Shaping a nanobody to the strands and loops of a FecR domain protein

The target, a FecR protein domain-containing protein from Bacillales, presents strands where oily isoleucines and leucines lie among threonines and arginines, bordered by glycine-rich loops. A binder must cover the oily groups while compensating any polar group it strips of water. Ours is a nanobody of 121 residues. All structures and binding outcomes here are predicted, and none is measured.

Target sequence: MAKLSKSGAFHFTTSGTKALFVVPKGVDGTIAISNNSNKAFVLLLNGAITISVKPYTIARIGTLSGGFSTRVAIRTRGAVNGAFIFQQT

Starting nanobody: QVQLQESGGGVVGPGGSLRLACAFSGRTSSIHVMAWFRQTPGEERDFVAAIEMSDGSTSYGDFVEGRFTITRDNAKNTVNLQMNFLKPEDTADYYCAALVLRGPGDYSWYWGQGTQVTVSS

In silico complex, binder last:
């Protein structure tokens, strides 16, 4: 069976919270978010959990089996760009 | 490296209260966030509450509607979820979780085993 994989690029020009993707429940894998811009942004999980992603860095989050979906978004203060990948393990 | 142990689940009537606890141990300075999630059979899982270890700030899922409070006790290395005005819809397995910093920019979730809360008439 093919494993779930999601990826994409983003380029946002306005401040605010921007949805990126959702990891369905029951799917283990790894989320990676790169900041390819000169401003930090905040990685936001399920509307509440925050990780600061500094300019030109990557945040990686391992997801483990527990039956939870994960809504992934970023919160920006102005223009940012980057990429995301989710790969099921 | 980080161990989580949940307690406090049980059966309660509508409108009742329960206090869940999650004891954490090991390399606790690596913990970025402590959180509670819940899971019902056949349904999508929901975020319940989180506390950021650096500054103590808290966040709650929308369905909480002010009924639950997450707190930490640094002396006991525990995080507690006070659950008031419980409704049958709150029936679920409640999981303690830790988002742990494993290296620069590298985070992993650690999950407890869950504790069942049943709200029944």
């Amino acid at each position: 069976m093919a494993k779930l994989s999601k990826s994409g690029a983003f380029h946002f020009t306005t401040s605010g919270t921007k949805a990126l993707f959702v990891v369905p429940k029951g799917v283990d894998g790894t989320i990676a978010i790169s900041n390819n811009s000169n401003k930090a942004f905040v990685l936001l999980l399920n509307g509440a959990i925050t990780i600061s992603v500094k300019p030109y860095t990557i945040a990686r989050i391992g997801t483990l089996s527990g039956g939870f979906s994960t809504r992934v978004a970023i919160r920006t203060r102005g223009a940012v760009n980057g990429a995301f990948i989710f790969q099921q393990t | 490296q980080v161990q989580l142990q949940e307690s406090g689940g049980g059966v309660v009537g509508p409108g009742g209260s329960l206090r869940l606890a999650c004891a954490f141990s090991g390399r606790t300075s690596s913990i970025h966030v402590m959180a509670w999630f819940r899971q019902t059979p056949g349904e999508e899982r929901d975020f319940v509450a989180a506390i950021e270890m650096s500054d103590g700030s808290t966040s709650y899922g929308d369905f909480v509607e002010g009924r639950f409070t997450i707190t930490r006790d640094n002396a006991k290395n525990t995080v507690n979820l006070q659950m008031n005005f419980l409704k049958p819809e709150d029936t679920a397995d409640y999981y303690c979780a830790a988002l742990v910093l494993r290296g620069p920019g590298d985070y992993s979730w650690y999950w407890g085993q869950g504790t069942q809360v049943t709200v029944s008439s």

Numbering runs sequentially along each chain, not by an antibody scheme. Substitutions are always in the binder, and each mutant is built on and compared with the best design so far, the incumbent. The first incumbent is the starting nanobody, which has no reliable predicted placement on the target.

After V33M in CDR1 and L99H in CDR3, the binder is predicted to hold the target more loosely. Neither design docks convincingly, so no contact explains the difference, and both substitutions are dropped.

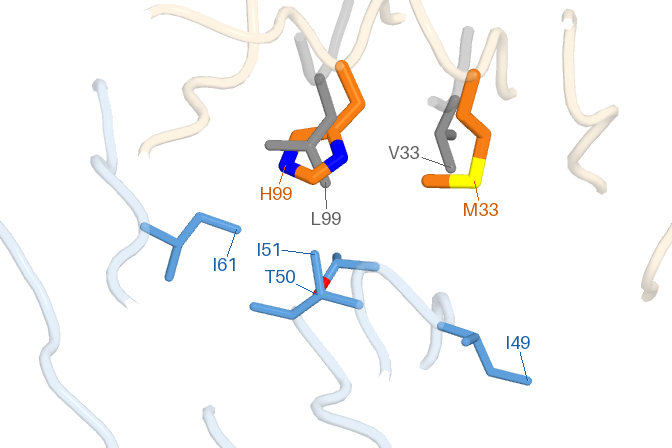
L99H and V33M near target I49, T50, I51 and I61, with old side chains gray, new ones orange and target residues blue. Here and below, any dashes link polar atoms that lie close in one sampled model; the text follows the consensus of the predictions, so the two can differ.

Taken alone, W109L in CDR3 may well tighten binding, according to the model. A defined complex now appears, in which L109 rests against target L64 and forms backbone hydrogen bonds with target T63 and S65. Binder G105 and Y107 extend this backbone pairing to target R60 and G62, much as neighboring strands pair in a sheet. Leucine may fit this arrangement more easily than the bulky tryptophan. This mutant becomes the incumbent.

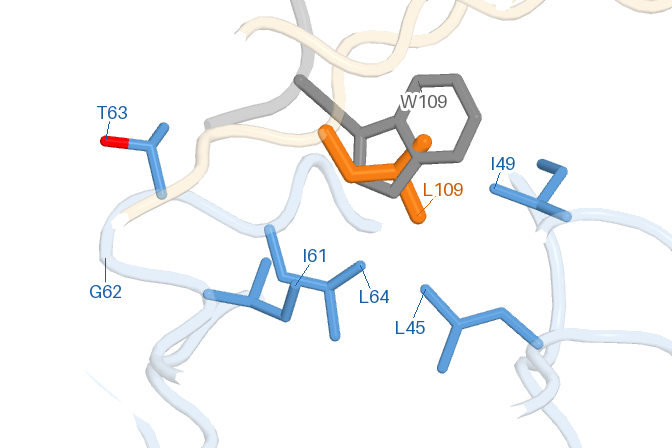
W109L beside target L45, I49, I61 and L64.

The modeling suggests that A35F with Y107M greatly loosens binding, and the complex is no longer well defined. Binder A35 had no persistent target contact, whereas Y107 lay against target I51. Losing that ring could be costly, but so could crowding the nanobody with phenylalanine at 35.

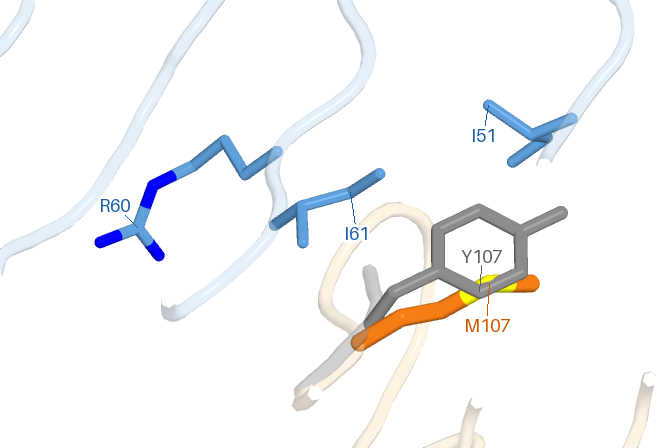
Y107M beside target I51, R60 and I61.

For L109Y, the predicted verdict is neutral. Tyrosine keeps the backbone bonds and the contact with target L64, reaches target L45, I49 and T70, and hydrogen-bonds to target N46. Meanwhile, binder F37 loses target F68 and binder R45 loses target S69, so gains and losses may cancel. Position 109 evidently has room for a ring, but leucine stays.

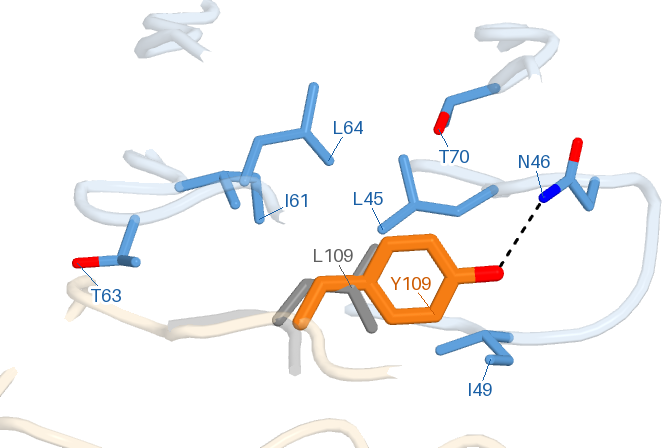
L109Y among target L45, N46, I49, L64 and T70.

Set against the incumbent, G105L with L109D is computed to be far worse. No dependable placement remains for the backbone pairing in which both positions took part. Aspartate is a natural suspect, since it would put a charge against the oily target L64, though the pair does not isolate it.

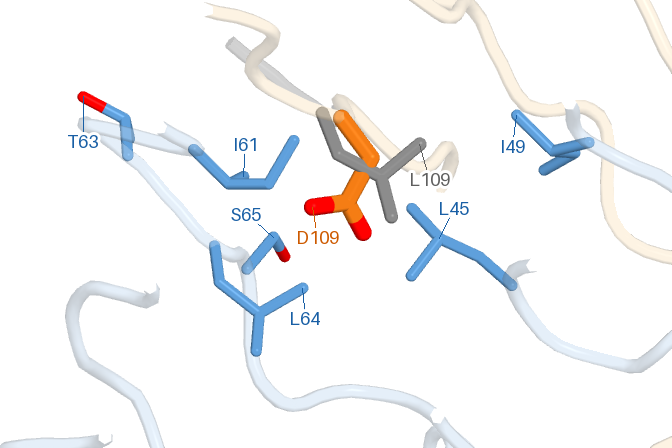
L109D near target L45, I49 and L64, with the mutant laid onto the earlier design's pose.

With E52Y, G105L and S108N, the binder is expected to hold about as tightly as the incumbent. Y52 in CDR2 hydrogen-bonds to target T50 and the backbone of target A48, where glutamate had no lasting contact. L105 keeps its backbone bond to target R60 and adds packing on target T57, I58 and A59. However, N108 gives up serine's contact with target T63 and only grazes target G62. None is kept, but the tolerance of L105 here strengthens the suspicion of D109.

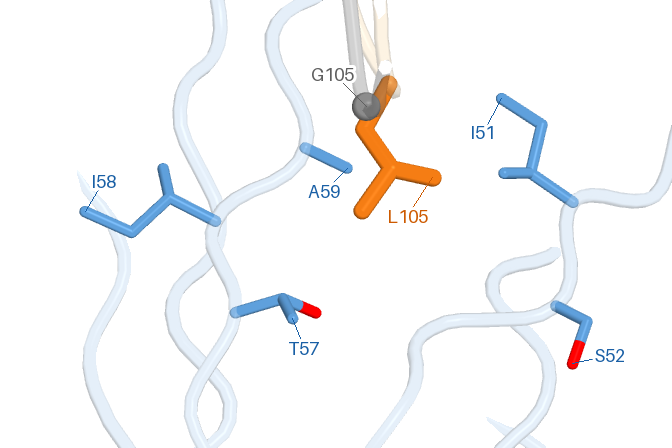
G105L beside target T57, I58 and A59.

The D106L and Y107M mutant is likely, on the prediction, to bind far less tightly, and it finds no settled position. It removes both the salt bridge from binder D106 to target R60 and the ring on target I51. Either loss could matter, although Y107M is now common to two large setbacks.

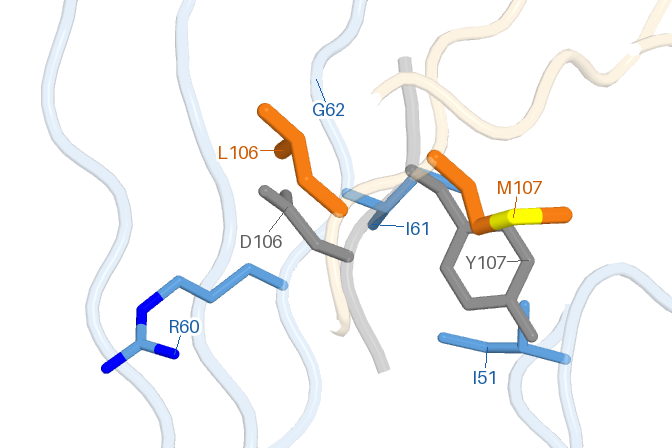
D106L and Y107M beside target I51, R60, I61 and G62.

Modeling indicates that S108G with L109N sharply weakens binding, again leaving the placement uncertain. Glycine removes the side chain that touched target T63 and makes the backbone more flexible, while asparagine sets a polar amide against target L64. Both plausibly unsettle the paired strand.

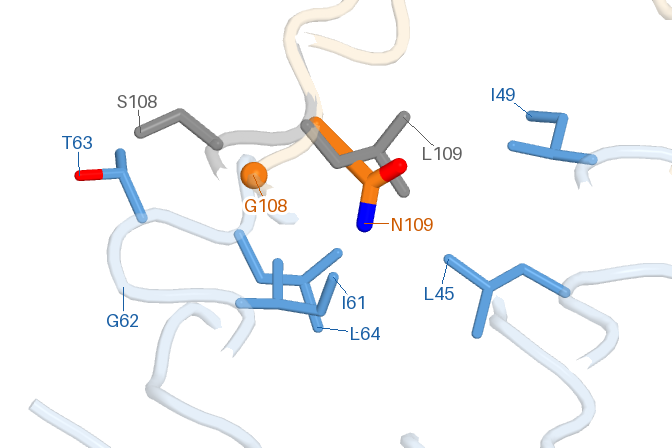
S108G and L109N near target I49, T63 and L64, with the mutant laid onto the earlier design's pose.

For A97H, D106Y and Y107Q, the computed verdict is strongly unfavorable, with no credible docking. Histidine adds bulk where alanine just brushed target I49, tyrosine cannot form the salt bridge to target R60, and glutamine offers target I51 a polar partner. The blame cannot be divided among them.

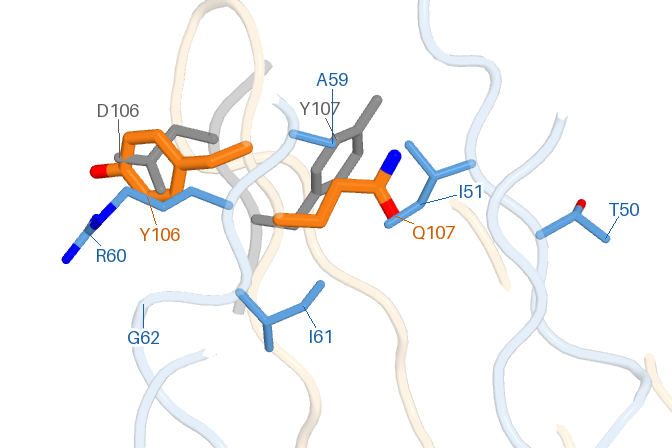
D106Y and Y107Q near target I51, R60 and G62, with the mutant laid onto the earlier design's pose.

Compared with the incumbent, S29V, H32Y and L99F together score as far worse in predicted binding, and the defined complex is lost. Binder S29 and H32 in CDR1 had no regular target contact, while L99 lay on target I49 and I51. Phenylalanine preserves that oily character, so the old contacts offer no clear explanation.

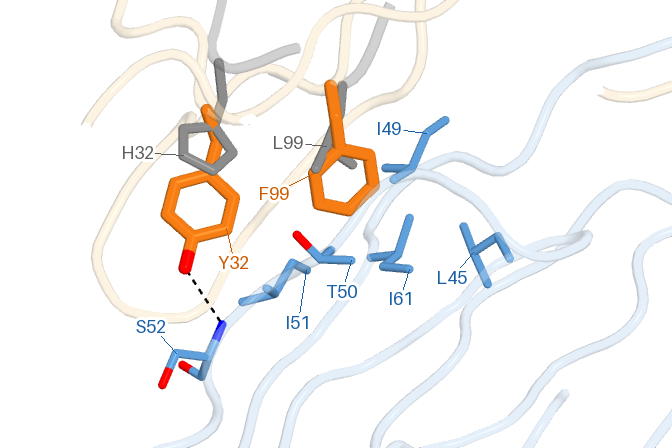
L99F and H32Y near target I49, T50 and I51.

After H32L, V33Y and S108V, the binder is predicted to grip more tightly. Position 32 still makes no sustained contact, Y33 skims target T50, and V108 packs against target G62 and L64 in place of T63. Binder Y95 gains target G67 and Y107 gains target I61, while one backbone bond of L109 shifts from target T63 to G62. The added packing may outweigh the loss of the salt bridge between binder D106 and target R60. All three substitutions enter the incumbent.

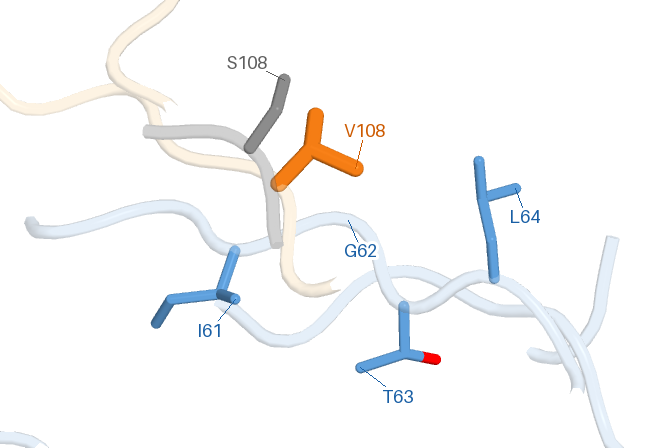
S108V beside target G62, T63 and L64.

The D106E and V108S mutant may well bind less tightly, the model indicates. The longer glutamate restores a salt bridge to target R60, which aspartate was now only brushing, and serine hydrogen-bonds to target T63. Valine's packing disappears, as does the contact of binder Y95 with target G67. An attractive charge pair thus does not guarantee a better design, and the incumbent stands.

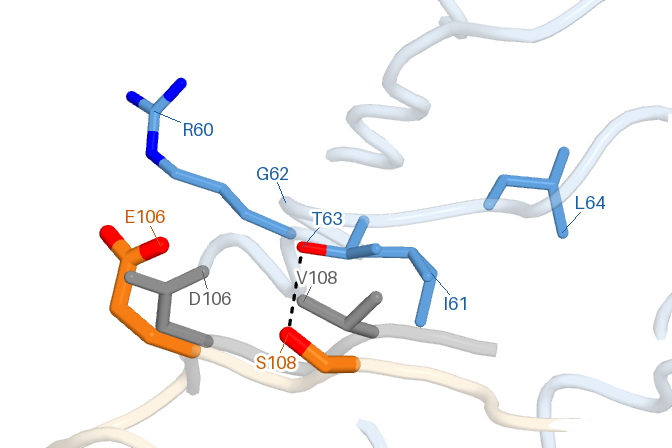
D106E and V108S beside target R60, G62, T63 and L64.

The prediction suggests that Y107I loosens binding greatly, leaving no trustworthy complex. Tyrosine covered target I51 and I61 while its backbone bonded to target R60 and G62. Isoleucine is hydrophobic and suits strands, so those properties are apparently not enough. This single substitution, consistent with the mutants carrying methionine or glutamine here, points to a need for tyrosine's broad ring.

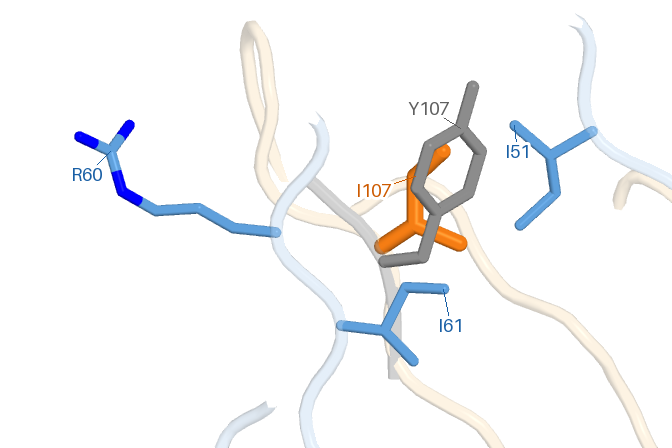
Y107I beside target I51, R60 and I61.

Looking at L99F with V108S, the predicted verdict is strongly favorable. F99 lies on target I49 and I51, as leucine did, and S108 returns to target T63. Binder Y33 now packs on target I49. In the framework, D46 gains a salt bridge to target R71, Y95 hydrogen-bonds to target K25, and R45 no longer sits near the like charge of target R71. The larger ring may cover the isoleucines better and reseat the binder. Yet each substitution appeared earlier in a losing mutant, so context seems to matter and neither earns sole credit. Both are carried forward.

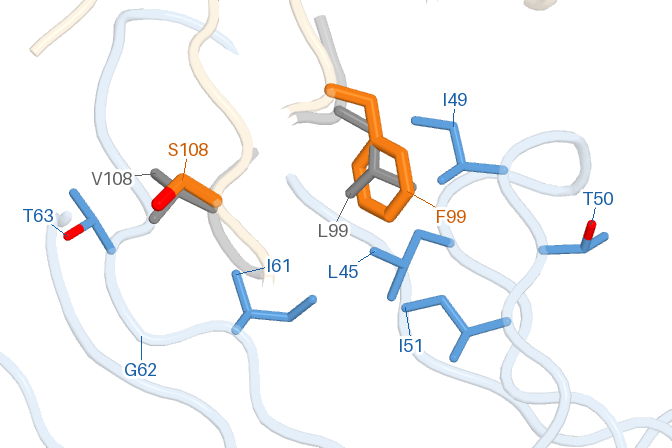
L99F and V108S near target I49, I51 and T63.

Relative to this incumbent, G103S with D106E is computed to be far worse. Position 103 stays out of steady contact. E106 lies against target R60 but loses aspartate's hydrogen bond to the backbone of target G62, and binder Y33 and L109 both lose target I49. Glutamate's extra length may disturb the fit, which would agree with its earlier showing.

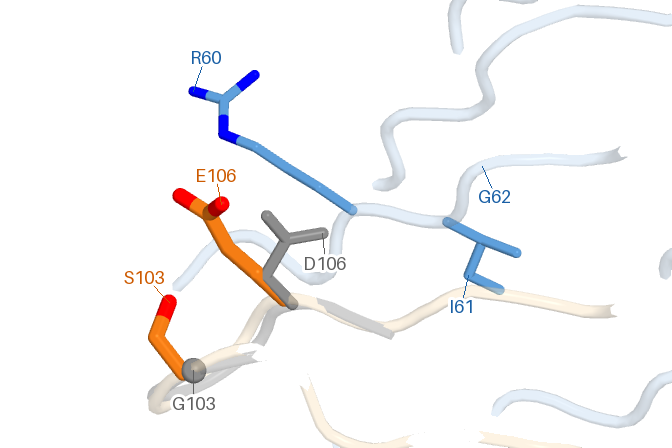
G103S and D106E near target R60, I61 and G62.

With E52R and G103S, the binder is expected to hold on more tightly than the incumbent. Neither position touches the target consistently before or after, so contacts do not explain the gain. Both are kept, and the tolerance of S103 makes D106E the likelier cause of the preceding loss.

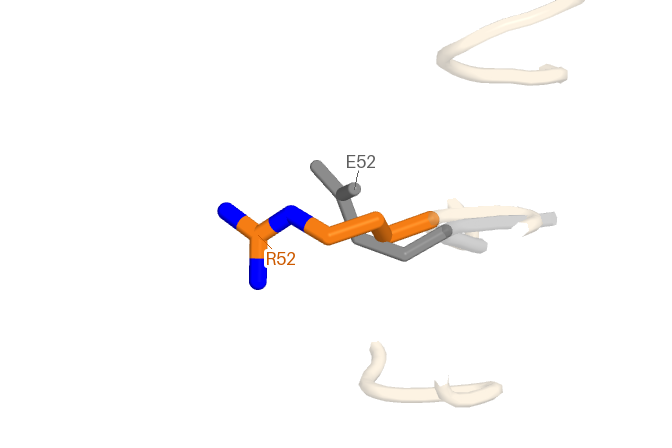
E52R, with no target residue close enough to be drawn.

This mutant is the best overall, with a confidently modeled interface and far better predicted binding than the start. It carries H32L, V33Y, E52R, L99F, G103S and W109L.

Final nanobody: QVQLQESGGGVVGPGGSLRLACAFSGRTSSILYMAWFRQTPGEERDFVAAIRMSDGSTSYGDFVEGRFTITRDNAKNTVNLQMNFLKPEDTADYYCAAFVLRSPGDYSLYWGQGTQVTVSS

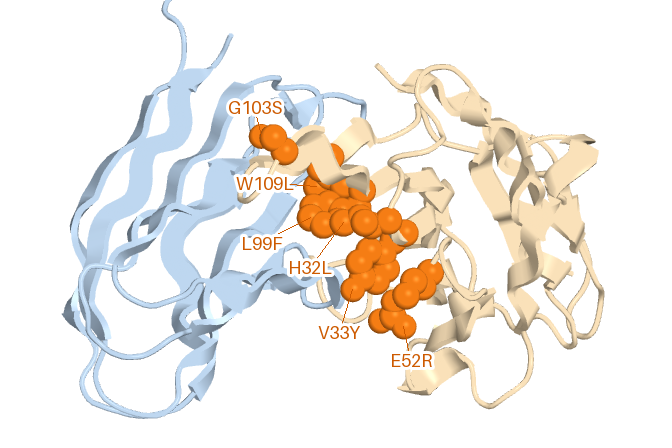
The final complex, with the target pale blue, the binder pale orange and side chains that differ from the start as orange spheres.

For this target, the predictions favor a binder whose backbone, from G105 in CDR3 to framework G112, pairs with target R60, G62, T63, S65 and G67. The side chains alongside should cover the oily residues: tyrosine at 107 on target I51, phenylalanine at 99 on target I49 and I51, and leucine at 109 on target I49 and L64, where tyrosine does about as well. Aspartate is preferred at 106, and serine at 108 suits the design containing F99. In the framework, aromatic F37, Y95 and W111 gather around target F68, while acidic D46 meets target R71.

The predictions argue against replacing Y107 and, less directly, against small polar or charged residues at 109 and glutamate at 106. They also caution against choosing a substitution just because it adds contacts or a salt bridge.